# Side-chain swaps in a minibinder against an SMI1/KNR4 family protein

The target was an SMI1/KNR4 family protein from Actinomycetes.

Target sequence: MNEHAFPPALADLAKYGSSSHPEFQMYEEFEAPEETAWWFRLWTGNDEVDGREFRFFCMEGAGGYTGLWLTREGRPLEAQPVVYLGSEGEIAVMASDVGSFLWLLAQGWGPHEVTEEREPGPVDPDLVRIAERNAPGGRREPAAIVRQAREEFPHFTEVIGAMCR

Starting binder sequence: GELEYKKNRILRFIEHIDERYDRKKSRLEKRKDNILKERDKLDDDGKKEADEKIEKILEEIESLKEMFKDIKEYSKERYEEYKKLE

The predicted pose of the binder on its target:
Amino acid sequence: MNEHAFPPALADLAKYGSSSHPEFQMYEEFEAPEETAWWFRLWTGNDEVDGREFRFFCMEGAGGYTGLWLTREGRPLEAQPVVYLGSEGEIAVMASDVGSFLWLLAQGWGPHEVTEEREPGPVDPDLVRIAERNAPGGRREPAAIVRQAREEFPHFTEVIGAMCR
Amino acid sequence: GELEYKKNRILRFIEHIDERYDRKKSRLEKRKDNILKERDKLDDDGKKEADEKIEKILEEIESLKEMFKDIKEYSKERYEEYKKLE
């Protein structure tokens, strides 16, 4: 099995976003380990880390990266939290899992809406269909999704900060 | 302070953005070249599938180019804004 291949939910999102969504560069598969290591060392300023605990799948218009944090040992990729590391040093847990992340996107909440006081974009019917297909019954208020993720993973900023030099 | 921290982080990002782009483009071009190396050995259906993959890769490279142009412009604007606030 290609360990860089997307699980079904991300593959579904990639079909929608890779060629038609101007704010996201969805990859065709997760970032290669050597590229993750290069970028993560640059981002943290620490040549002793390699970012292997992450699987980055998306770059957005400010150049920040969104990925999975593989912190739930033994759990499938779609059950891992979705996190964001931004070009200006932003650190955020966006969602507790991929399904919740899809519901954030469907309701106009991307990384900047999570990290800044910014009005969300409109609800996107195509993203709603993707989220319903991959996470049926998972729709919640975006703020509740983010709050739940923050409560489940309250030390993420501290974990990342400990790696920065 | 916080403004100096953000300014320094975006500057580091700007200083490496061309290398970041070059690395991503190079990997896509290598994937394309690997498909081309095996193309002539495939039957007609395989050649069609290979050509569709190559076309998609070329579209990804063009999209990557435009995205990095926009990221670079955005990052420079942010850097200048932080300089003015200090």
């Amino acid at each position: 099995m290609n360990e860089h291949a997307f699980p079904p939910a991300l593959a579904d999102l990639a079909k929608y976003g890779s060629s038609s969504h101007p704010e996201f560069q969805m990859y065709e598969e997760f970032e290669a380990p050597e590229e993750t290591a290069w970028w993560f060392r640059l981002w943290t300023g620490n040549d002793e880390v390699d970012g292997r605990e992450f699987r980055f799948f998306c770059m957005e218009g400010a150049g920040g990266y969104t990925g999975l944090w593989l912190t739930r040992e033994g759990r499938p990729l779609e059950a891992q939290p979705v996190v964001y590391l931004g070009s200006e040093g932003e650190i955020a847990v966006m969602a507790s899992d991929v399904g919740s992340f899809l519901w954030l996107l469907a309701q106009g909440w991307g990384p900047h809406e999570v990290t800044e006081e910014r009005e969300p974009g409109p609800v996107d019917p195509d993203l709603v269909r993707i989220a319903e297909r991959n996470a049926p019954g998972g729709r919640r208020e975006p703020a509740a999704i983010v709050r739940q993720a923050r409560e489940e993973f309250p030390h993420f900023t501290e974990v990342i900060g400990a790696m920065c030099r | 302070g916080e403004l100096e921290y953000k300014k320094n982080r975006i500057l580091r990002f700007i200083e490496h953005i061309d290398e970041r782009y070059d690395r991503k483009k190079s990997r896509l071009e290598k994937r394309k070249d690997n498909i081309l190396k095996e193309r002539d050995k495939l039957d007609d259906d395989g050649k069609k599938e290979a050509d569709e993959k190559i076309e998609k890769i070329l579209e990804e490279i063009e999209s990557l180019k435009e995205m990095f142009k926009d990221i670079k412009e955005y990052s420079k604007e942010r850097y200048e804004e932080y300089k003015k606030l200090e």

All structures and binding changes described here were predicted by computation, not observed in experiments.

1. Given S75N, the binder was predicted to bind the target better. Ser75, on the binder's second helix, had only grazed target Ala62. Asn75 hydrogen-bonded to the Ala62 backbone and to target Ser87, suggesting that the longer amide reached partners that serine could not. This variant became the template for further swaps.

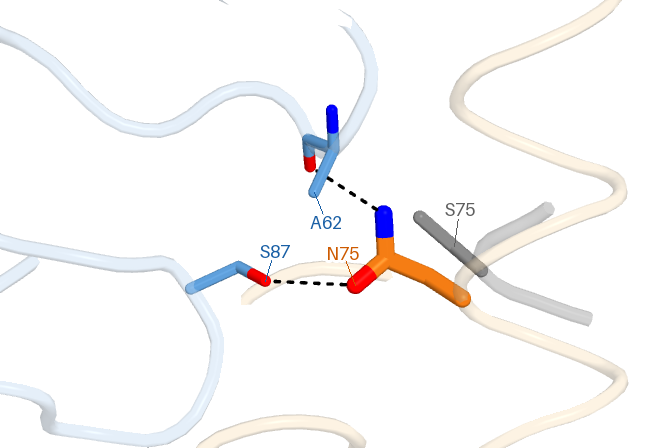
S75N beside target Ala62 and Ser87, with the old side chain gray, the new one orange and target residues blue. These views use one predicted model apiece and draw its polar contacts as dashes; the discussion ignores those that don't recur across predictions.

2. The R12I, E19D variant was expected to bind on par with the template, which was kept. On the first helix, Ile12 lost arginine's hydrogen bond to the target Leu42 backbone, while Asp19 still lay against target Trp38 without glutamate's hydrogen bond. Neither bond appeared essential.

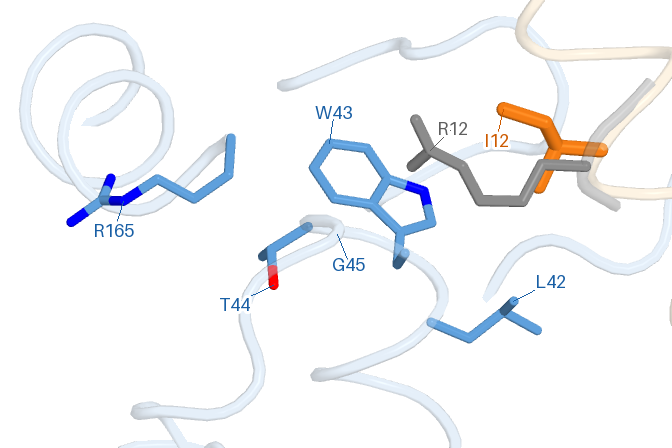
R12I near target Leu42 and Trp43.

3. With R20I, R23Y and F68V introduced, predicted affinity fell, and the template stayed. Ile20 lost hydrogen bonds to the target's Gly63 backbone and Tyr65, Tyr23 lost the salt bridge to target Glu35, and the smaller Val68 no longer reached target Met59. Any of these losses could have contributed.

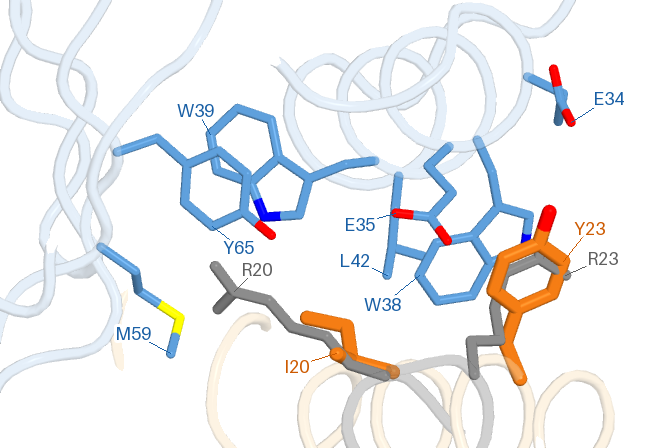
R20I and R23Y near target Glu35, Trp38 and Tyr65.

4. Calculations indicated that E19M, R23K and R78N disfavored complex formation, so they were dropped. Met19 and Lys23 still touched target Trp38, but the hydrogen bond to it and the salt bridge from position 23 to target Glu35 disappeared. Asn78 reduced a salt bridge with target Glu88 to a hydrogen bond. Poorer charge pairing at these positions was a plausible cause.

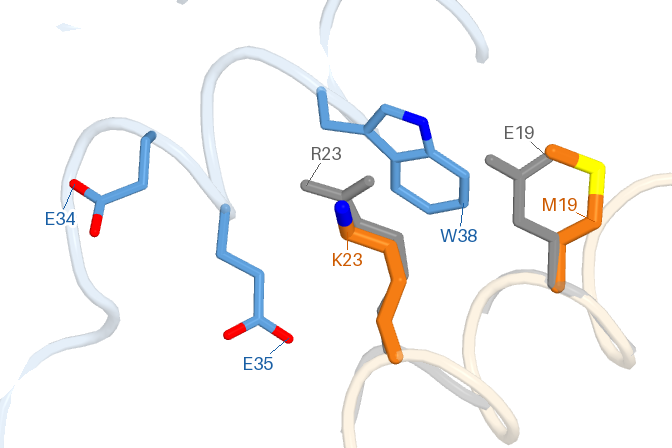
R23K and E19M near target Glu35 and Trp38.

5. Given R12H and R27A, the binder was predicted to bind no differently, and the template was unchanged. His12 preserved arginine's contacts with target Leu42. Ala27 gave up a salt bridge to target Glu34 and contact with Glu35, suggesting that these were dispensable.

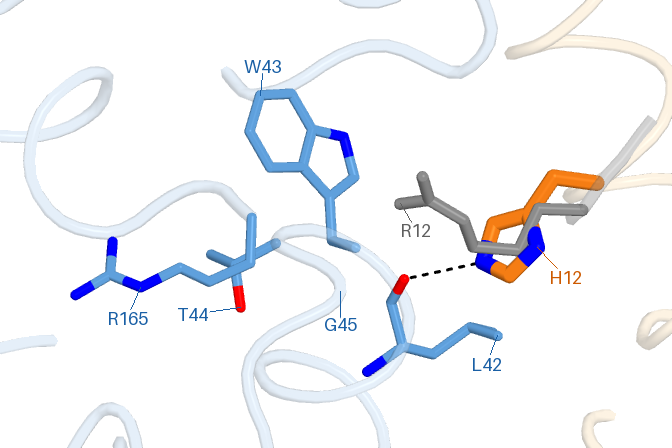
R12H near target Leu42 and Trp43.

6. The K7M, I10L, R12I variant showed stronger predicted binding and became the template. Binder Ile10 had touched only target Glu88, whereas Leu10 also reached Ser87. Position 7 made no lasting target contact before or after, and Ile12 only brushed target Leu42. Leucine's different branching may have improved the fit, although that swap was not tested alone.

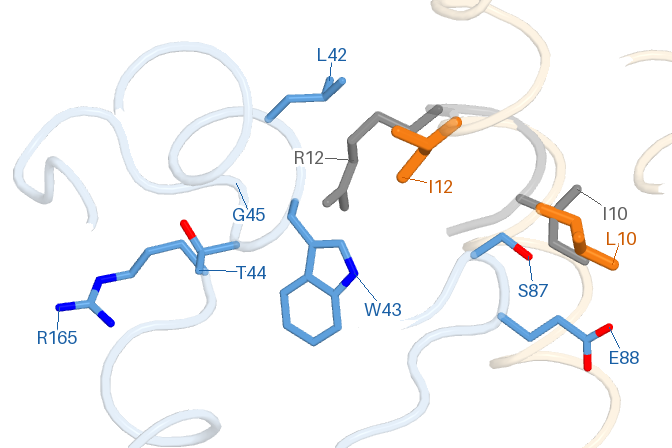
R12I and I10L near target Leu42, Ser87 and Glu88.

7. With L10S, E19V and Y74A introduced, computed affinity fell sharply, and the variant was discarded. Ser10 traded packing against target Ser87 and Glu88 for a hydrogen bond to Glu88. Val19 could not hydrogen-bond to target Trp38, and Ala74 lost tyrosine's contact with target Ala62 and its hydrogen bond to Arg118. Removing two bulky side chains probably left the interface underfilled.

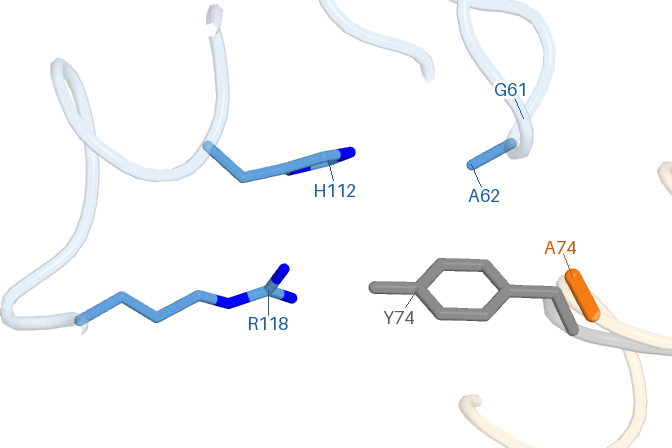
Y74A near target Gly61, Ala62 and Arg118.

8. Calculations indicated that R27Q and R78E disfavored the complex, and neither was kept. Gln27 still touched target Glu35 but formed no salt bridge. Binder Arg78 had paired with target Glu88 and Glu116, whereas Glu78 put a negative charge beside Glu88. Because losing Arg27 had been tolerated in variant 5, the charge reversal was the likelier cause.

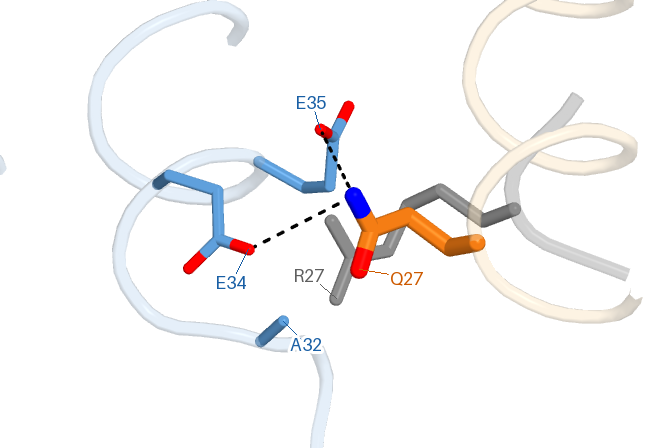
R27Q near target Glu34 and Glu35.

9. Given M67F, the binder was expected to bind about as well as before, so the template stayed. On the second helix, Phe67 retained methionine's contacts with target Gln25 and Met59 and added Glu60 and Gly61. The ring's wider reach brought no evident benefit by itself.

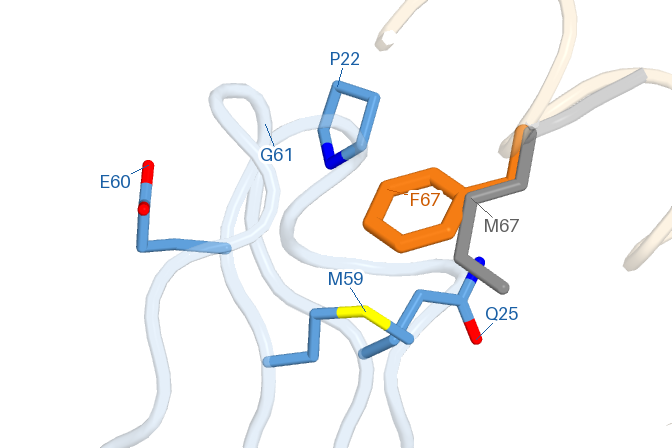
M67F near target Gln25, Met59, Glu60 and Gly61.

10. The E19L, I71L, R78E variant showed far weaker predicted binding than the template and was set aside. Leu19 lost the hydrogen bond to target Trp38, and Glu78 again replaced two salt bridges with likely repulsion from target Glu88. Leu71 touched target Met59, Ala62 and Gly63 just as isoleucine had. The contacts did not clearly explain why the drop exceeded that of variant 8.

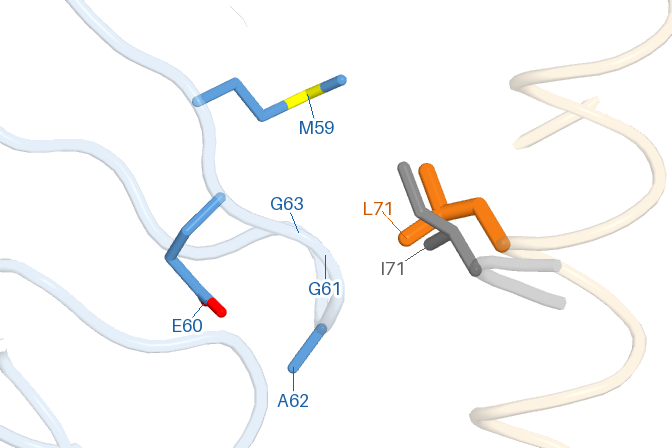
I71L near target Met59, Ala62 and Gly63.

11. With F13I, R20I and K56R introduced, modelled affinity held steady, and the template was retained. Ile13 kept contact with target Ser87 but not Gly63. Ile20 lost the bond to the Gly63 backbone and rested against target Trp38 and Leu42. Arg56 lost lysine's salt bridge to target Glu28, which binder Arg31 took over. That exchange and the new nonpolar contact may have offset the losses.

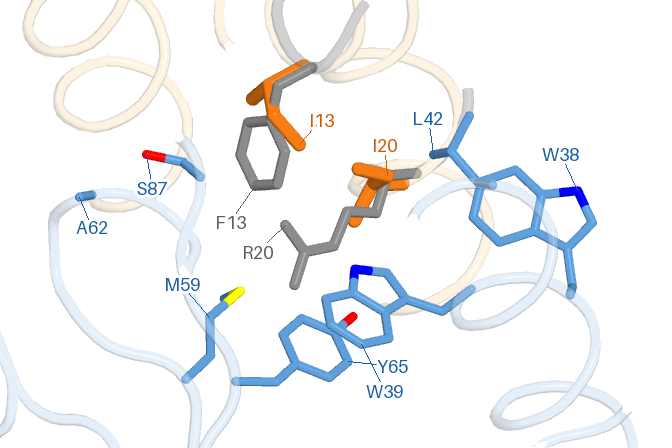
R20I and F13I near target Trp38, Leu42 and Ser87.

12. Calculations indicated that R9A and M67F favored complex formation, and this variant became the template. Ala9 still touched target Glu88 but shed arginine's contacts with Trp43 and Gly89, while binder Tyr5 gained a hydrogen bond to the Gly89 backbone. Phe67 lay against target Gln25, Met59 and Glu60. Since M67F alone had been neutral, the gain pointed to R9A, by itself or together with Phe67. The smaller residue may have let the first helix settle better.

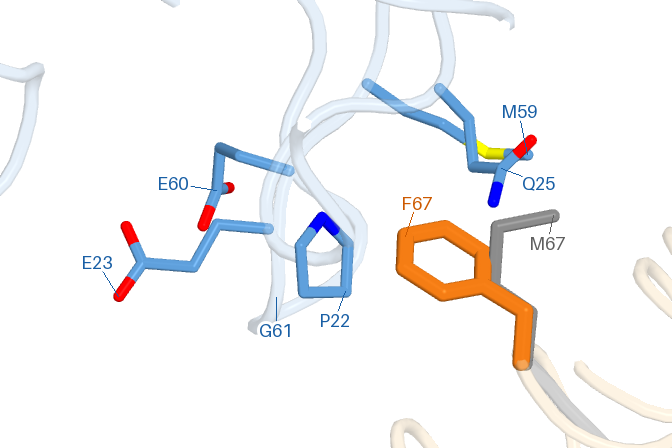
M67F near target Gln25, Met59 and Glu60.

13. Given L10I, R20K and R23I, the binder was predicted to bind much worse, and the swaps were dropped. Ile10 lost contact with target Ser87, and Ile23 lost both target Trp38 and the Glu35 salt bridge. Lys20 gave up the bond to the target Gly63 backbone and paired with target Glu31 and Glu35. These new salt bridges evidently did not compensate.

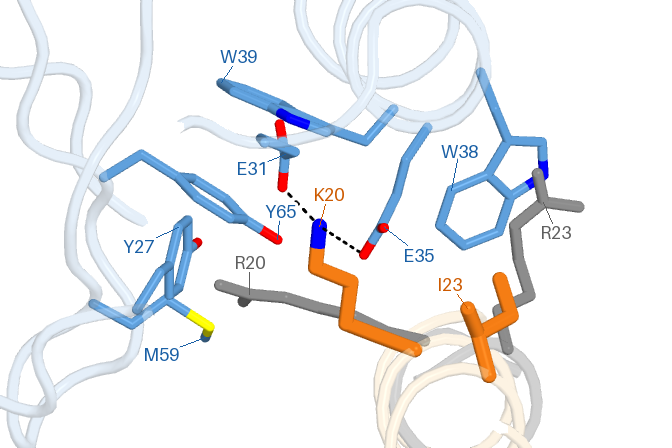
R20K and R23I near target Glu31, Glu35 and Trp38.

14. The R31Y, E60P, R78K variant was expected to bind more weakly than the template and was not kept. Tyr31 lost the salt bridge to target Glu28, and Lys78 paired with target Glu88 but no longer with Glu116. Replacing binder Glu60 removed a like charge near target Glu28, but proline lacks a backbone amide hydrogen and may have strained the second helix.

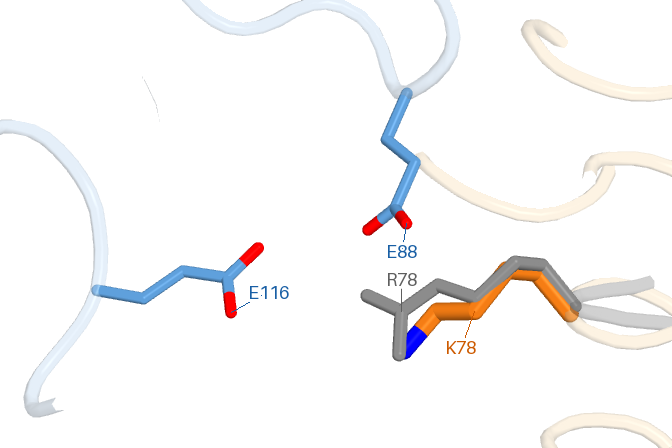
R78K near target Glu88 and Glu116.

15. With K24N introduced, predicted affinity was essentially unchanged, and the template stayed. Binder Lys24 had rested against target Met59, whereas the shorter Asn24 only skimmed it and target Tyr27. Binder Arg27 also lost its salt bridges to target Glu34 and Glu35, again suggesting that they mattered little.

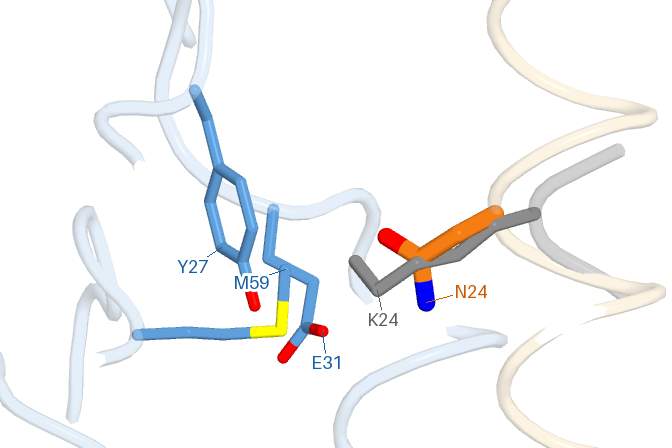
K24N near target Tyr27 and Met59.

16. Calculations indicated that Y5S and F13Y disfavored binding, so neither was carried forward. Ser5 lost tyrosine's packing and backbone hydrogen bond at target Gly89. Tyr13 gained bonds to the target Gly63 and Gly64 backbones and touched Trp39 instead of Tyr65. Losing Tyr5 may have outweighed these gains, or burying the new hydroxyl may have been costly.

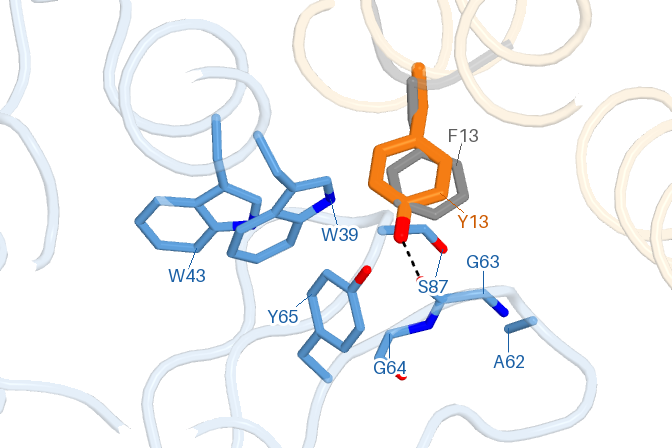
F13Y near target Trp39, Gly63, Gly64 and Tyr65.

17. Given E19W, R23K and F67H, the binder was predicted to bind far worse, and the template was kept. Trp19 and Lys23 made no stable target contacts, giving up those with Trp38 and Glu35. His67 left target Met59 and hydrogen-bonded to target Gln25 and the Pro22 backbone. The whole binder shifted, perhaps because both helices lost anchoring contacts at once.

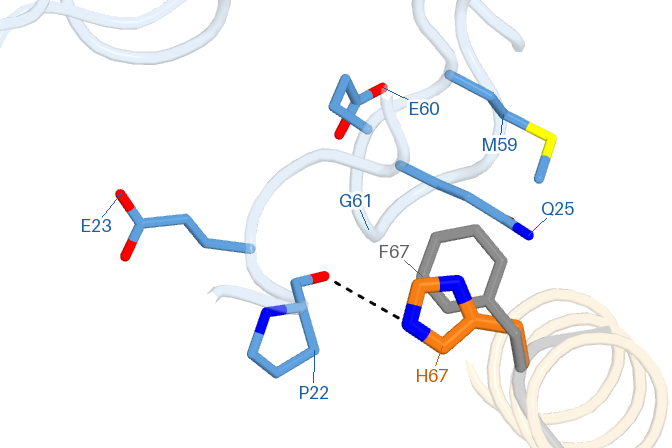
F67H near target Pro22, Gln25 and Met59.

The best design overall was variant 12, which carried K7M, R9A, I10L, R12I, M67F and S75N. It was predicted to bind far better than the starting binder, with a confidently modelled interface.

Final binder sequence: GELEYKMNALLIFIEHIDERYDRKKSRLEKRKDNILKERDKLDDDGKKEADEKIEKILEEIESLKEFFKDIKEYNKERYEEYKKLE

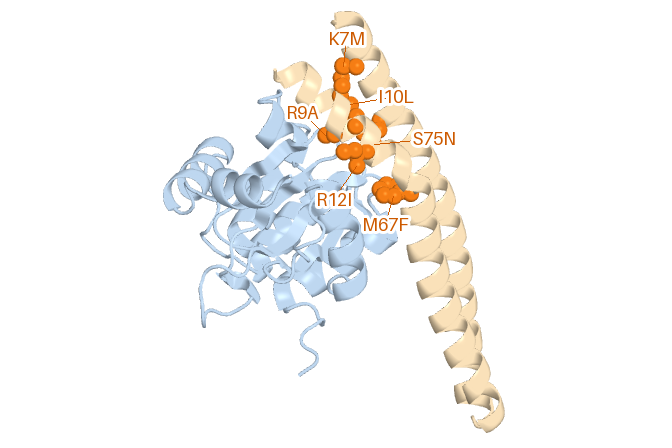
The final complex, with the target pale blue, the binder pale orange and side chains that differ from the start as orange spheres.

The predictions favored a binder that met the target's loops with close packing and its glutamates with well-placed arginines. Asn75, bonding to target Ala62 and Ser87, was the only gain from a lone swap. Grouped swaps supported leucine at binder position 10 against target Ser87 and Glu88, a small residue at 9, and tyrosines at 5 and 74 against target Gly89 and Ala62. Binder Phe13, Phe67, Phe68 and Ile71 supplied nonpolar cover for the target stretch from Met59 to Tyr65.

The predictions also favored Arg23 beside target Glu35 and Trp38, and Arg78 beside target Glu88 and Glu116. Every variant that replaced either fared worse, even with lysine, although each carried other swaps. Binder positions 12, 24 and 27 were more tolerant. The changes to avoid, on the same grouped evidence, were an acid at 78, small residues at 5, 10 or 74, proline within the second helix, and trading established packing for extra polar contacts.